User: What surface does this nanobody cover on its target, a viral coil-containing protein?

Target sequence: MDNITATLRNWYPVQCTNKEMVIYGACYGDIHERFPDGEIIHTSGVKNRPLKEGDVIKTRNSKYLLGKKAD

Starting nanobody: QVQLVESGGGLVQAGGSLRLSCAASGSFLAILETGWYRQAPGKQRELVAVIYANGRTYYADSVEGRSTISSDNAKNTVYLQLSSLKPEDTAVYYCNARVAPSLSSERVGDYWGQGTQVTVSS

This is the structural model for those sequences.
Amino acid sequence: MDNITATLRNWYPVQCTNKEMVIYGACYGDIHERFPDGEIIHTSGVKNRPLKEGDVIKTRNSKYLLGKKAD
Amino acid sequence: QVQLVESGGGLVQAGGSLRLSCAASGSFLAILETGWYRQAPGKQRELVAVIYANGRTYYADSVEGRSTISSDNAKNTVYLQLSSLKPEDTAVYYCNARVAPSLSSERVGDYWGQGTQVTVSS
Repeated sequence: MDNITATLRNWYPVQCTNKEMVIYGACYGDIHERFPDGEIIHTSGVKNRPLKEGDVIKTRNSKYLLGKKAD
Repeated sequence: QVQLVESGGGLVQAGGSLRLSCAASGSFLAILETGWYRQAPGKQRELVAVIYANGRTYYADSVEGRSTISSDNAKNTVYLQLSSLKPEDTAVYYCNARVAPSLSSERVGDYWGQGTQVTVSS
């Protein structure tokens, strides 16, 4: 929690052409100020697995807290 | 590098229907969403419909109930079916795709097609 890079809201996973997925969503509270709040981003590739609100996802360069999943 | 090519525009009588196509080609990790926009002469470009990679769709109020957006993932092609066409639907229709590029970057790649003209005669 204390080392979270940002929160993703209204997110969902998208299957890539390899065995990975990316998470697409709105980025909030980016401690590195790479993106303004609400900016729509995708993560780098992560291993396919079930995801839910409250999960912390470690990506290539960041850790994202998952907020509410997209409907 | 992603290329988007729209097709299916043309002249149609009011009350008629058209199917617009947006074919994506090039190099990308994933297509995250595809949207249709339109711009009539002297007006601002407006959103028409969006389809997201999770299958969710969104329609602008002006076309809700008269349009269907769908995708054929095998062909990397998104369709916009327009029905009950009105003269005010006359515009250039643009395809937009937001993608995860093949390189590791968290910025969304944003690409536009050249547009296809739809003209609805009264």

Advisor: It covers several strands and their adjoining loops, including the target's aromatic Y12, Y24, F35 and H42, nonpolar V14, and positively charged R34 and R60. Numbering runs sequentially along each chain, without an antibody scheme. All structures and outcomes here are computed predictions, unverified by measurement.

User: Is binding diminished in the nanobody mutant carrying L32D and S104G?

Advisor: Yes, predicted binding is diminished. In the parent, meaning the best design so far, CDR1's L32 rests against target V14, Y24 and H42, and its backbone hydrogen-bonds to Y12. CDR3's S104 hydrogen-bonds to target R60. The mutant cannot be placed reliably, and either change could be responsible. Only improvements are carried forward, so both are dropped.

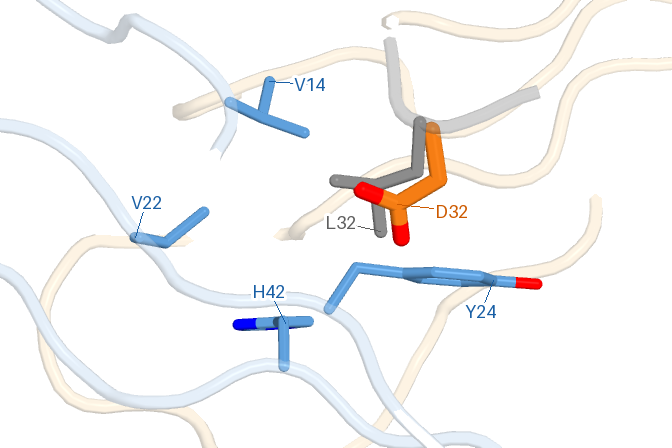
L32D near target V14, Y24 and H42, with the old side chain gray, the new one orange and target residues blue. Each close-up shows one of several predicted models, with close polar atoms joined by dashes; the text goes by what most predictions agree on, which may be fewer bonds.

User: Would the nanobody bind better or worse after L32K?

Advisor: Far worse, by prediction. No dependable arrangement emerges for this mutant, but a charged lysine probably suits the largely nonpolar patch around target V14 and Y24 much less than leucine does.

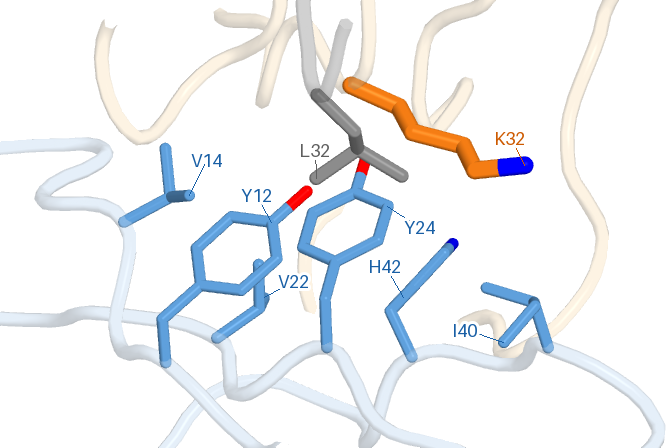
L32K beside target Y12, V14, Y24 and H42.

User: Imagine the parent with only L32V and E106L. How does its affinity compare?

Advisor: Predicted affinity is much lower. The parent's E106, in CDR3, forms a salt bridge with target R34, a hydrogen bond to Y64 and a backbone pairing with H42. Leucine cannot supply those polar side-chain interactions, while valine shortens binder position 32. The mutant's placement is uncertain, and the two effects are not separated.

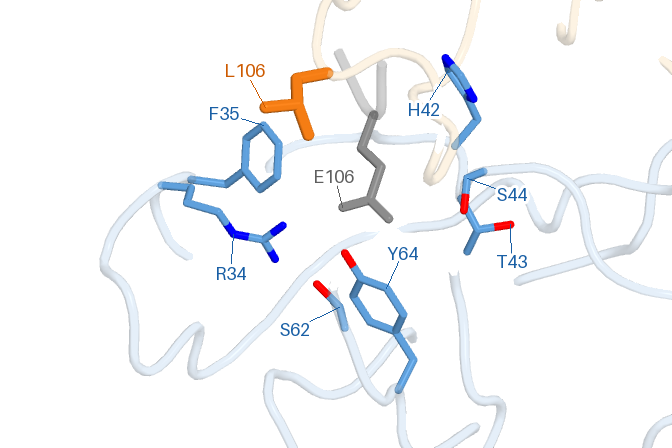
E106L laid onto the parent's pose, near target R34, H42 and Y64.

User: Sort L29S with E106T: stronger binder, weaker binder, or no change?

Advisor: A much weaker binder, as modelled, with no settled position on the target. Serine would reduce the nonpolar surface that CDR1's L29 offers target C16, and threonine lacks glutamate's charge and reach toward target R34. Either loss may matter.

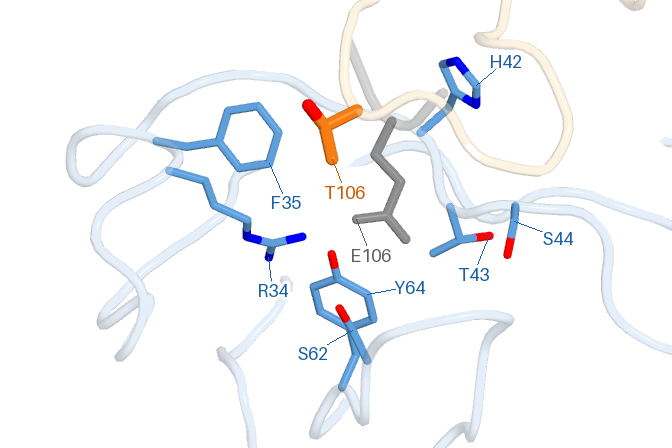
E106T overlaid on the parent's pose, near target R34, T43 and Y64.

User: Would you expect S104A with E106K to loosen the nanobody's hold?

Advisor: Yes, the predicted hold loosens greatly. Alanine removes the hydroxyl near target R60, and lysine would put a positive charge beside target R34. Repulsion is plausible, but the mutant's contacts are unresolved.

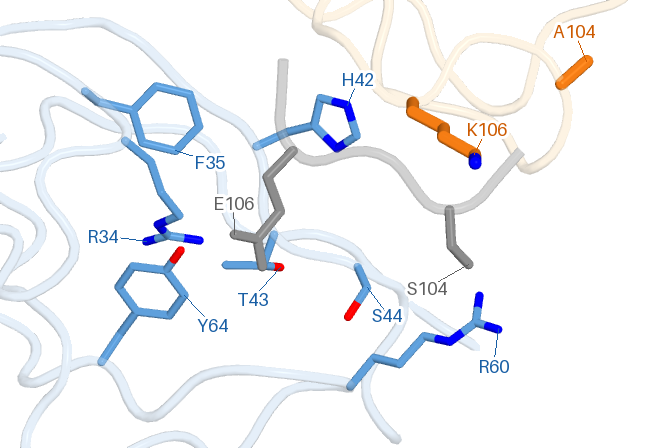
E106K and S104A laid onto the parent's pose, near target R34, R60 and Y64.

User: Is binding diminished in the L32R mutant?

Advisor: Yes, computed binding falls sharply, and no clear binding geometry remains. Like lysine, arginine brings a long, charged side chain where leucine fits against target V14, Y24 and H42, suggesting a similar mismatch.

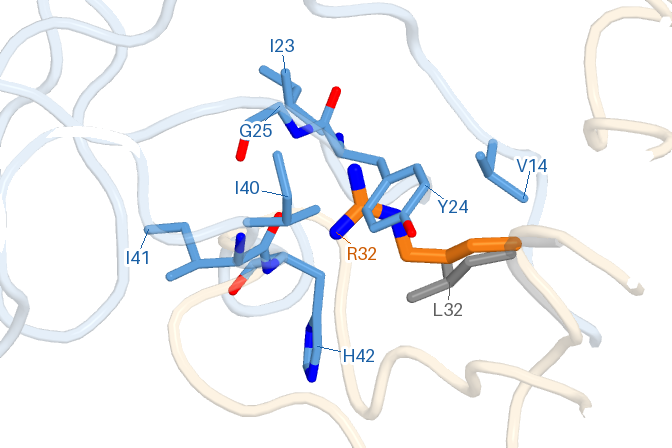
L32R overlaid on the parent's pose, among target V14, Y24 and H42.

User: Would it bind better or worse after Y58K?

Advisor: Neither; predicted binding is similar. This CDR2 position makes no lasting target contact as tyrosine or lysine, which probably explains the tolerance. Binder S104 loses its packing against target R60 without evident cost. The starting design remains the parent.

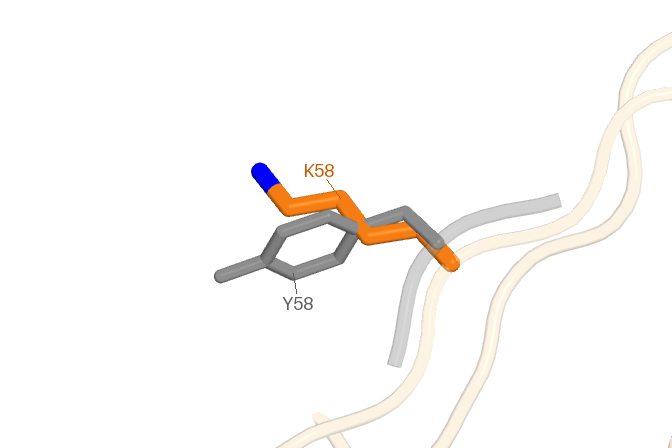
Y58K, with no target residue close enough to draw.

User: Imagine changing only E33G and E106D. How does affinity compare?

Advisor: It is predicted to be far lower, with the mutant's placement in doubt. Glycine removes the CDR1 side chain that hydrogen-bonds to target Y24. Aspartate keeps the negative charge but may fall short of target R34 and Y64. This pair cannot show whether aspartate alone is tolerated.

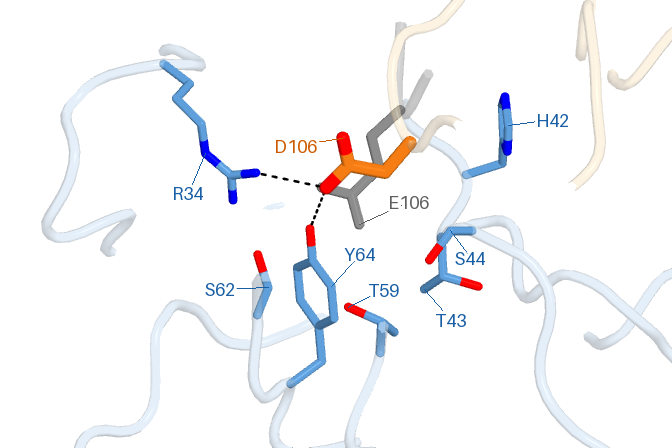
E106D near target R34, H42 and Y64.

User: Where does V108P belong: stronger, weaker, or no change?

Advisor: Much stronger in the predictions, and it becomes the parent. Valine at this CDR3 position touches target Y24 and I41, whereas proline lies against I41 and H42. Elsewhere, binder R56 gains contact with target D71, binder R98 hydrogen-bonds to the backbone of target I40, and binder L103 meets target E20. Binder E106 gives up its packing against target F35 and H42 and its backbone pairing with H42. Proline restricts the backbone, so it may favor a loop shape that fits better overall.

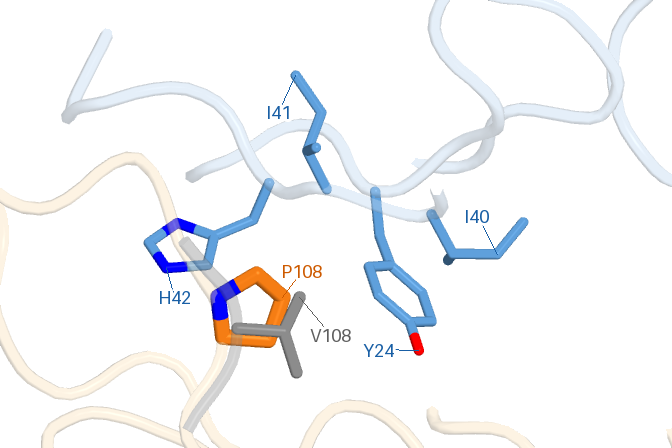
V108P beside target Y24, I40, I41 and H42.

User: Would you expect A53T to loosen this new parent's hold?

Advisor: Yes, the modelled hold loosens. Both alanine and threonine at this CDR2 position touch target V14, so the contacts do not explain the loss. The larger, branched, more polar side chain may fit less comfortably.

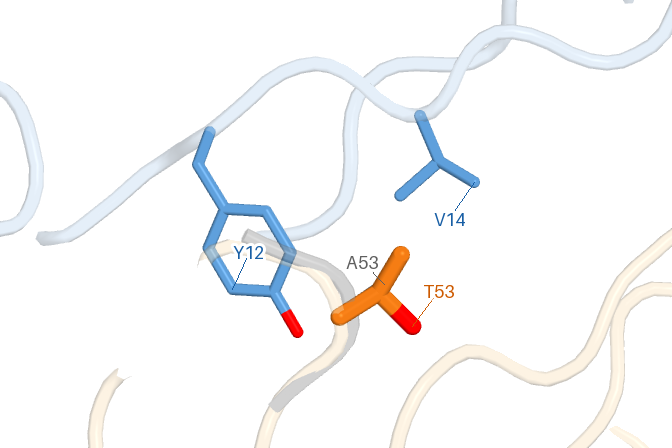
A53T beside target Y12 and V14.

User: Is binding diminished with S102P?

Advisor: Yes, it is predicted to weaken. Serine in CDR3 only grazes target H42, and proline makes no persistent contact. Neighboring L103 loses its contact with target E20 and its backbone hydrogen bond with G45, while binder Y52 leaves target Y12. New contacts from binder L29 and E106 apparently do not compensate. Proline here may constrain the loop unfavorably.

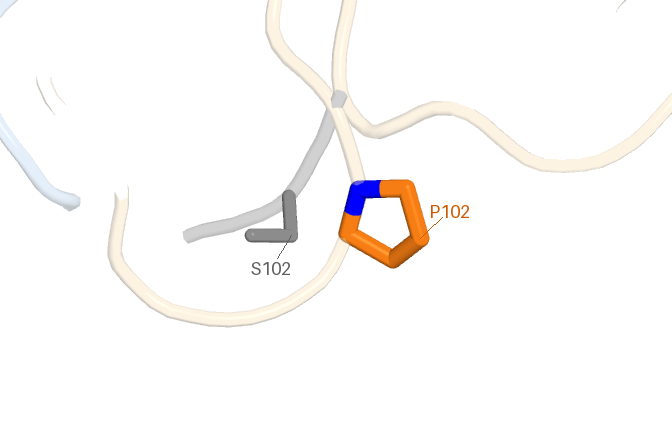
S102P, with no target residue near enough to show.

User: Would it bind better or worse after L32V alone?

Advisor: Far worse, according to the prediction, which leaves its placement unresolved. Valine is still nonpolar, so hydrophobicity alone seems insufficient. Leucine's extra length and different branching probably let it span target V14, Y24 and H42.

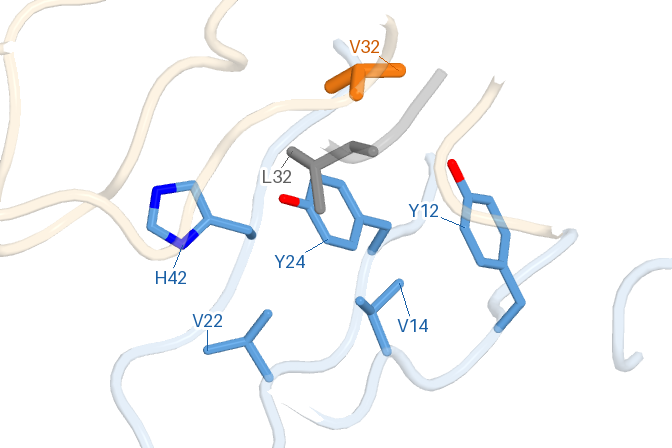
L32V among target V14, Y24 and H42.

User: Imagine a mutant differing from the parent only by N54I and R56K. How does its affinity compare?

Advisor: Expected affinity is lower. In CDR2, isoleucine touches target Y12 as asparagine does. Lysine keeps arginine's hydrogen bond to the backbone of target D71 but loses the packing against it, while binder E106 gains packing against target Y64. The cost could come from losing either arginine's broad tip or asparagine's polarity.

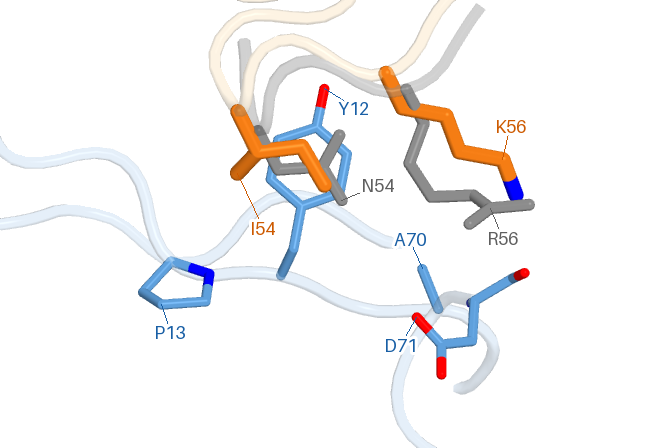
N54I and R56K near target Y12 and D71.

User: Sort S105L with E106N: stronger, weaker, or no change?

Advisor: Much weaker, as computed. Leucine keeps the backbone hydrogen bond to target H42 but loses the one from serine's side chain. Asparagine touches target F35 and pairs with the H42 backbone, but the R34 salt bridge and Y64 hydrogen bond disappear. These polar side-chain interactions probably matter, though neither change is isolated.

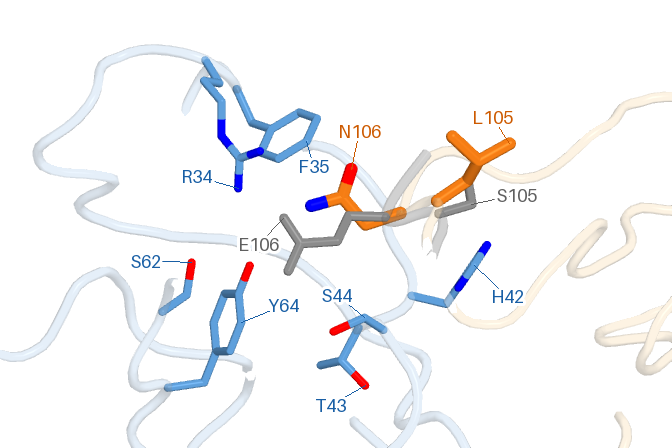
E106N and S105L near target R34, F35, H42 and Y64.

User: Would you expect L29I with A100V to loosen the hold?

Advisor: No, the predicted hold tightens, and both changes join V108P in the parent. Isoleucine keeps leucine's contact with target C16. In CDR3, alanine touches only target H42, whereas valine also reaches C16 and V22; binder L103 gains contact with C16 too. Better filling of this nonpolar patch is a reasonable explanation, but the credit belongs to the pair.

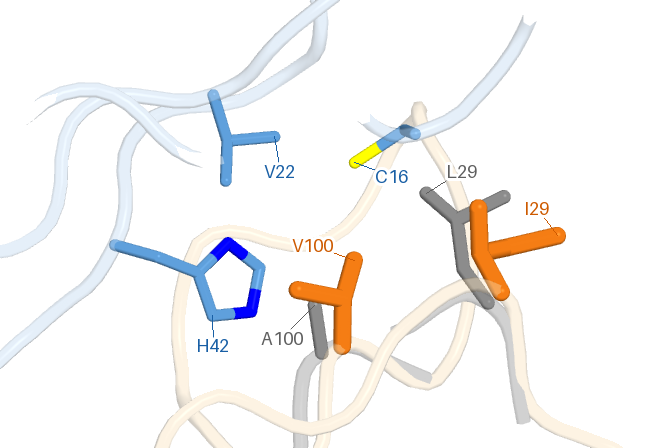
A100V and L29I beside target C16, V22 and H42.

User: Is binding diminished in the mutant with N54D and S104N?

Advisor: No, predicted binding is enhanced, and both changes enter the parent. Aspartate keeps the contact with target Y12. In the preceding parent, S104 only brushes target S44, R60 and N61, whereas asparagine hydrogen-bonds to R60. Binder R56 also gains contact with target Y12, and binder P101 with target H42. The amide's longer reach may help, although aspartate could contribute too.

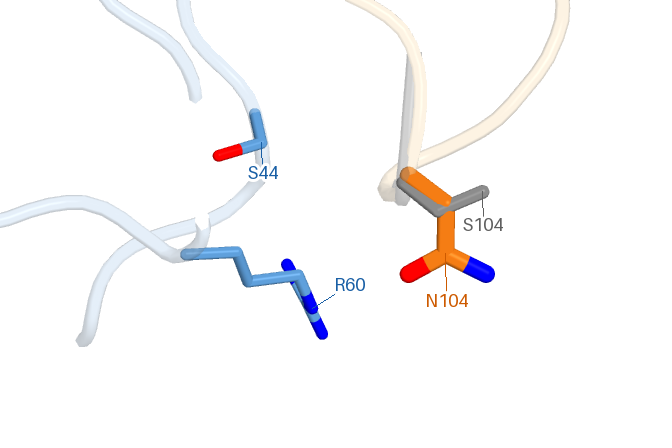
S104N beside target S44 and R60.

User: Would it bind better or worse after R56I and R107F?

Advisor: Far worse, in the model. Binder R56 lies against target Y12 and D71, while isoleucine scarcely reaches D71. In CDR3, phenylalanine keeps contact with target F35 and adds E39, but loses arginine's hydrogen bond to the R34 backbone. Binder P101 and E106 also lose some packing, although E106 regains its backbone pairing with target H42. Nonpolar replacements seem unsuitable for at least one of these arginines.

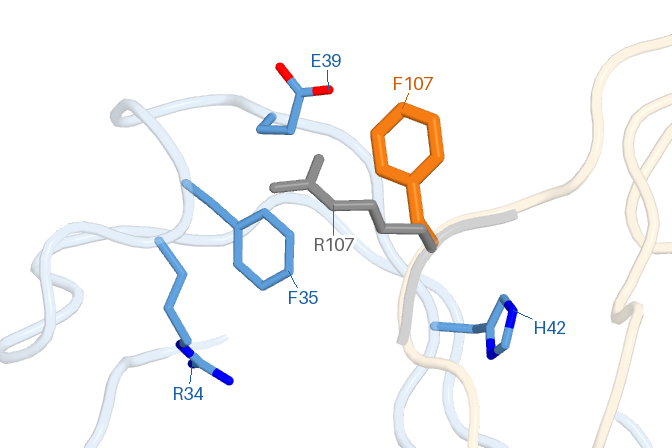
R107F near target R34, F35 and E39.

User: Imagine the parent with just L103K and R107A. How does affinity compare?

Advisor: Computed affinity is much lower, and the mutant has no trustworthy bound arrangement. The parent's L103 nestles against target C16, E20 and G45, with its backbone hydrogen-bonding to G45 and R60. Lysine might disturb that fit, while alanine removes the side chain reaching target R34 and F35.

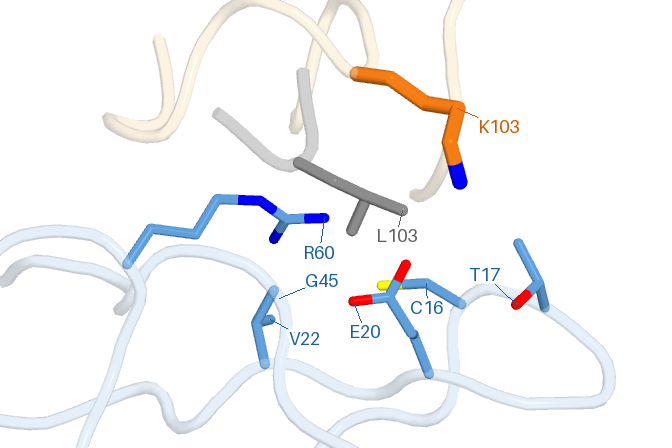
L103K laid onto the parent's pose, near target C16, E20, G45 and R60.

User: Would you expect I31P with L32T to loosen the hold?

Advisor: Yes, it is predicted to loosen greatly, leaving the new contacts uncertain. Binder I31 only skims target V14, but proline could reshape CDR1. Threonine at binder position 32 is short and branched like valine, and more polar, so it probably covers target V14, Y24 and H42 poorly.

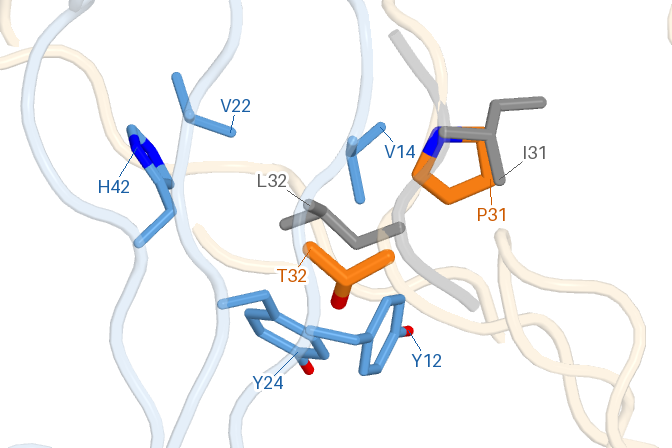
L32T and I31P overlaid on the parent's pose, near target V14, Y24 and H42.

User: Which design comes out best overall?

Advisor: The nanobody carrying L29I, N54D, A100V, S104N and V108P. It is predicted to bind far better than the start, and its interface is modelled with confidence.

Final sequence: QVQLVESGGGLVQAGGSLRLSCAASGSFIAILETGWYRQAPGKQRELVAVIYADGRTYYADSVEGRSTISSDNAKNTVYLQLSSLKPEDTAVYYCNARVVPSLNSERPGDYWGQGTQVTVSS

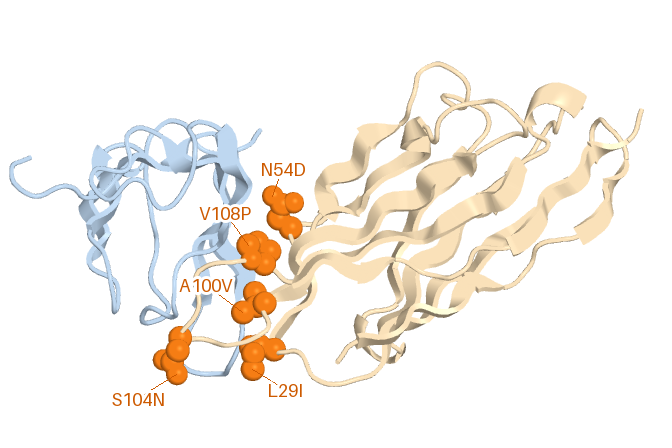
The final complex, with the target pale blue, the binder pale orange and side chains that differ from the start as orange spheres.

User: What does this target want from a binder?

Advisor: The predictions favor closely fitted nonpolar side chains over the target's strands. Leucine at binder position 32 is the clearest case, covering target V14, Y24 and H42. Proline at binder position 108, against target I41 and H42, gives the one improvement traceable to a single change. Binder I29 and V100 are favored together around target C16, V22 and H42, with binder L103 nearby and a small alanine at position 53 against target V14.

Around these, the predictions favor polar partners: binder E106 for target R34 and Y64, binder E33 for target Y24, binder R56 for target Y12 and D71, and binder R107 for target F35 and the R34 backbone. Binder D54 and N104, facing target Y12 and R60 respectively, are favored as a pair. These polar preferences are less certain individually because they all come from combined changes, although every mutant replacing E106 fares far worse.

The predictions argue against charged or shorter side chains at binder position 32, threonine at 53, proline at 102, and combinations that remove E106 or either of those arginines.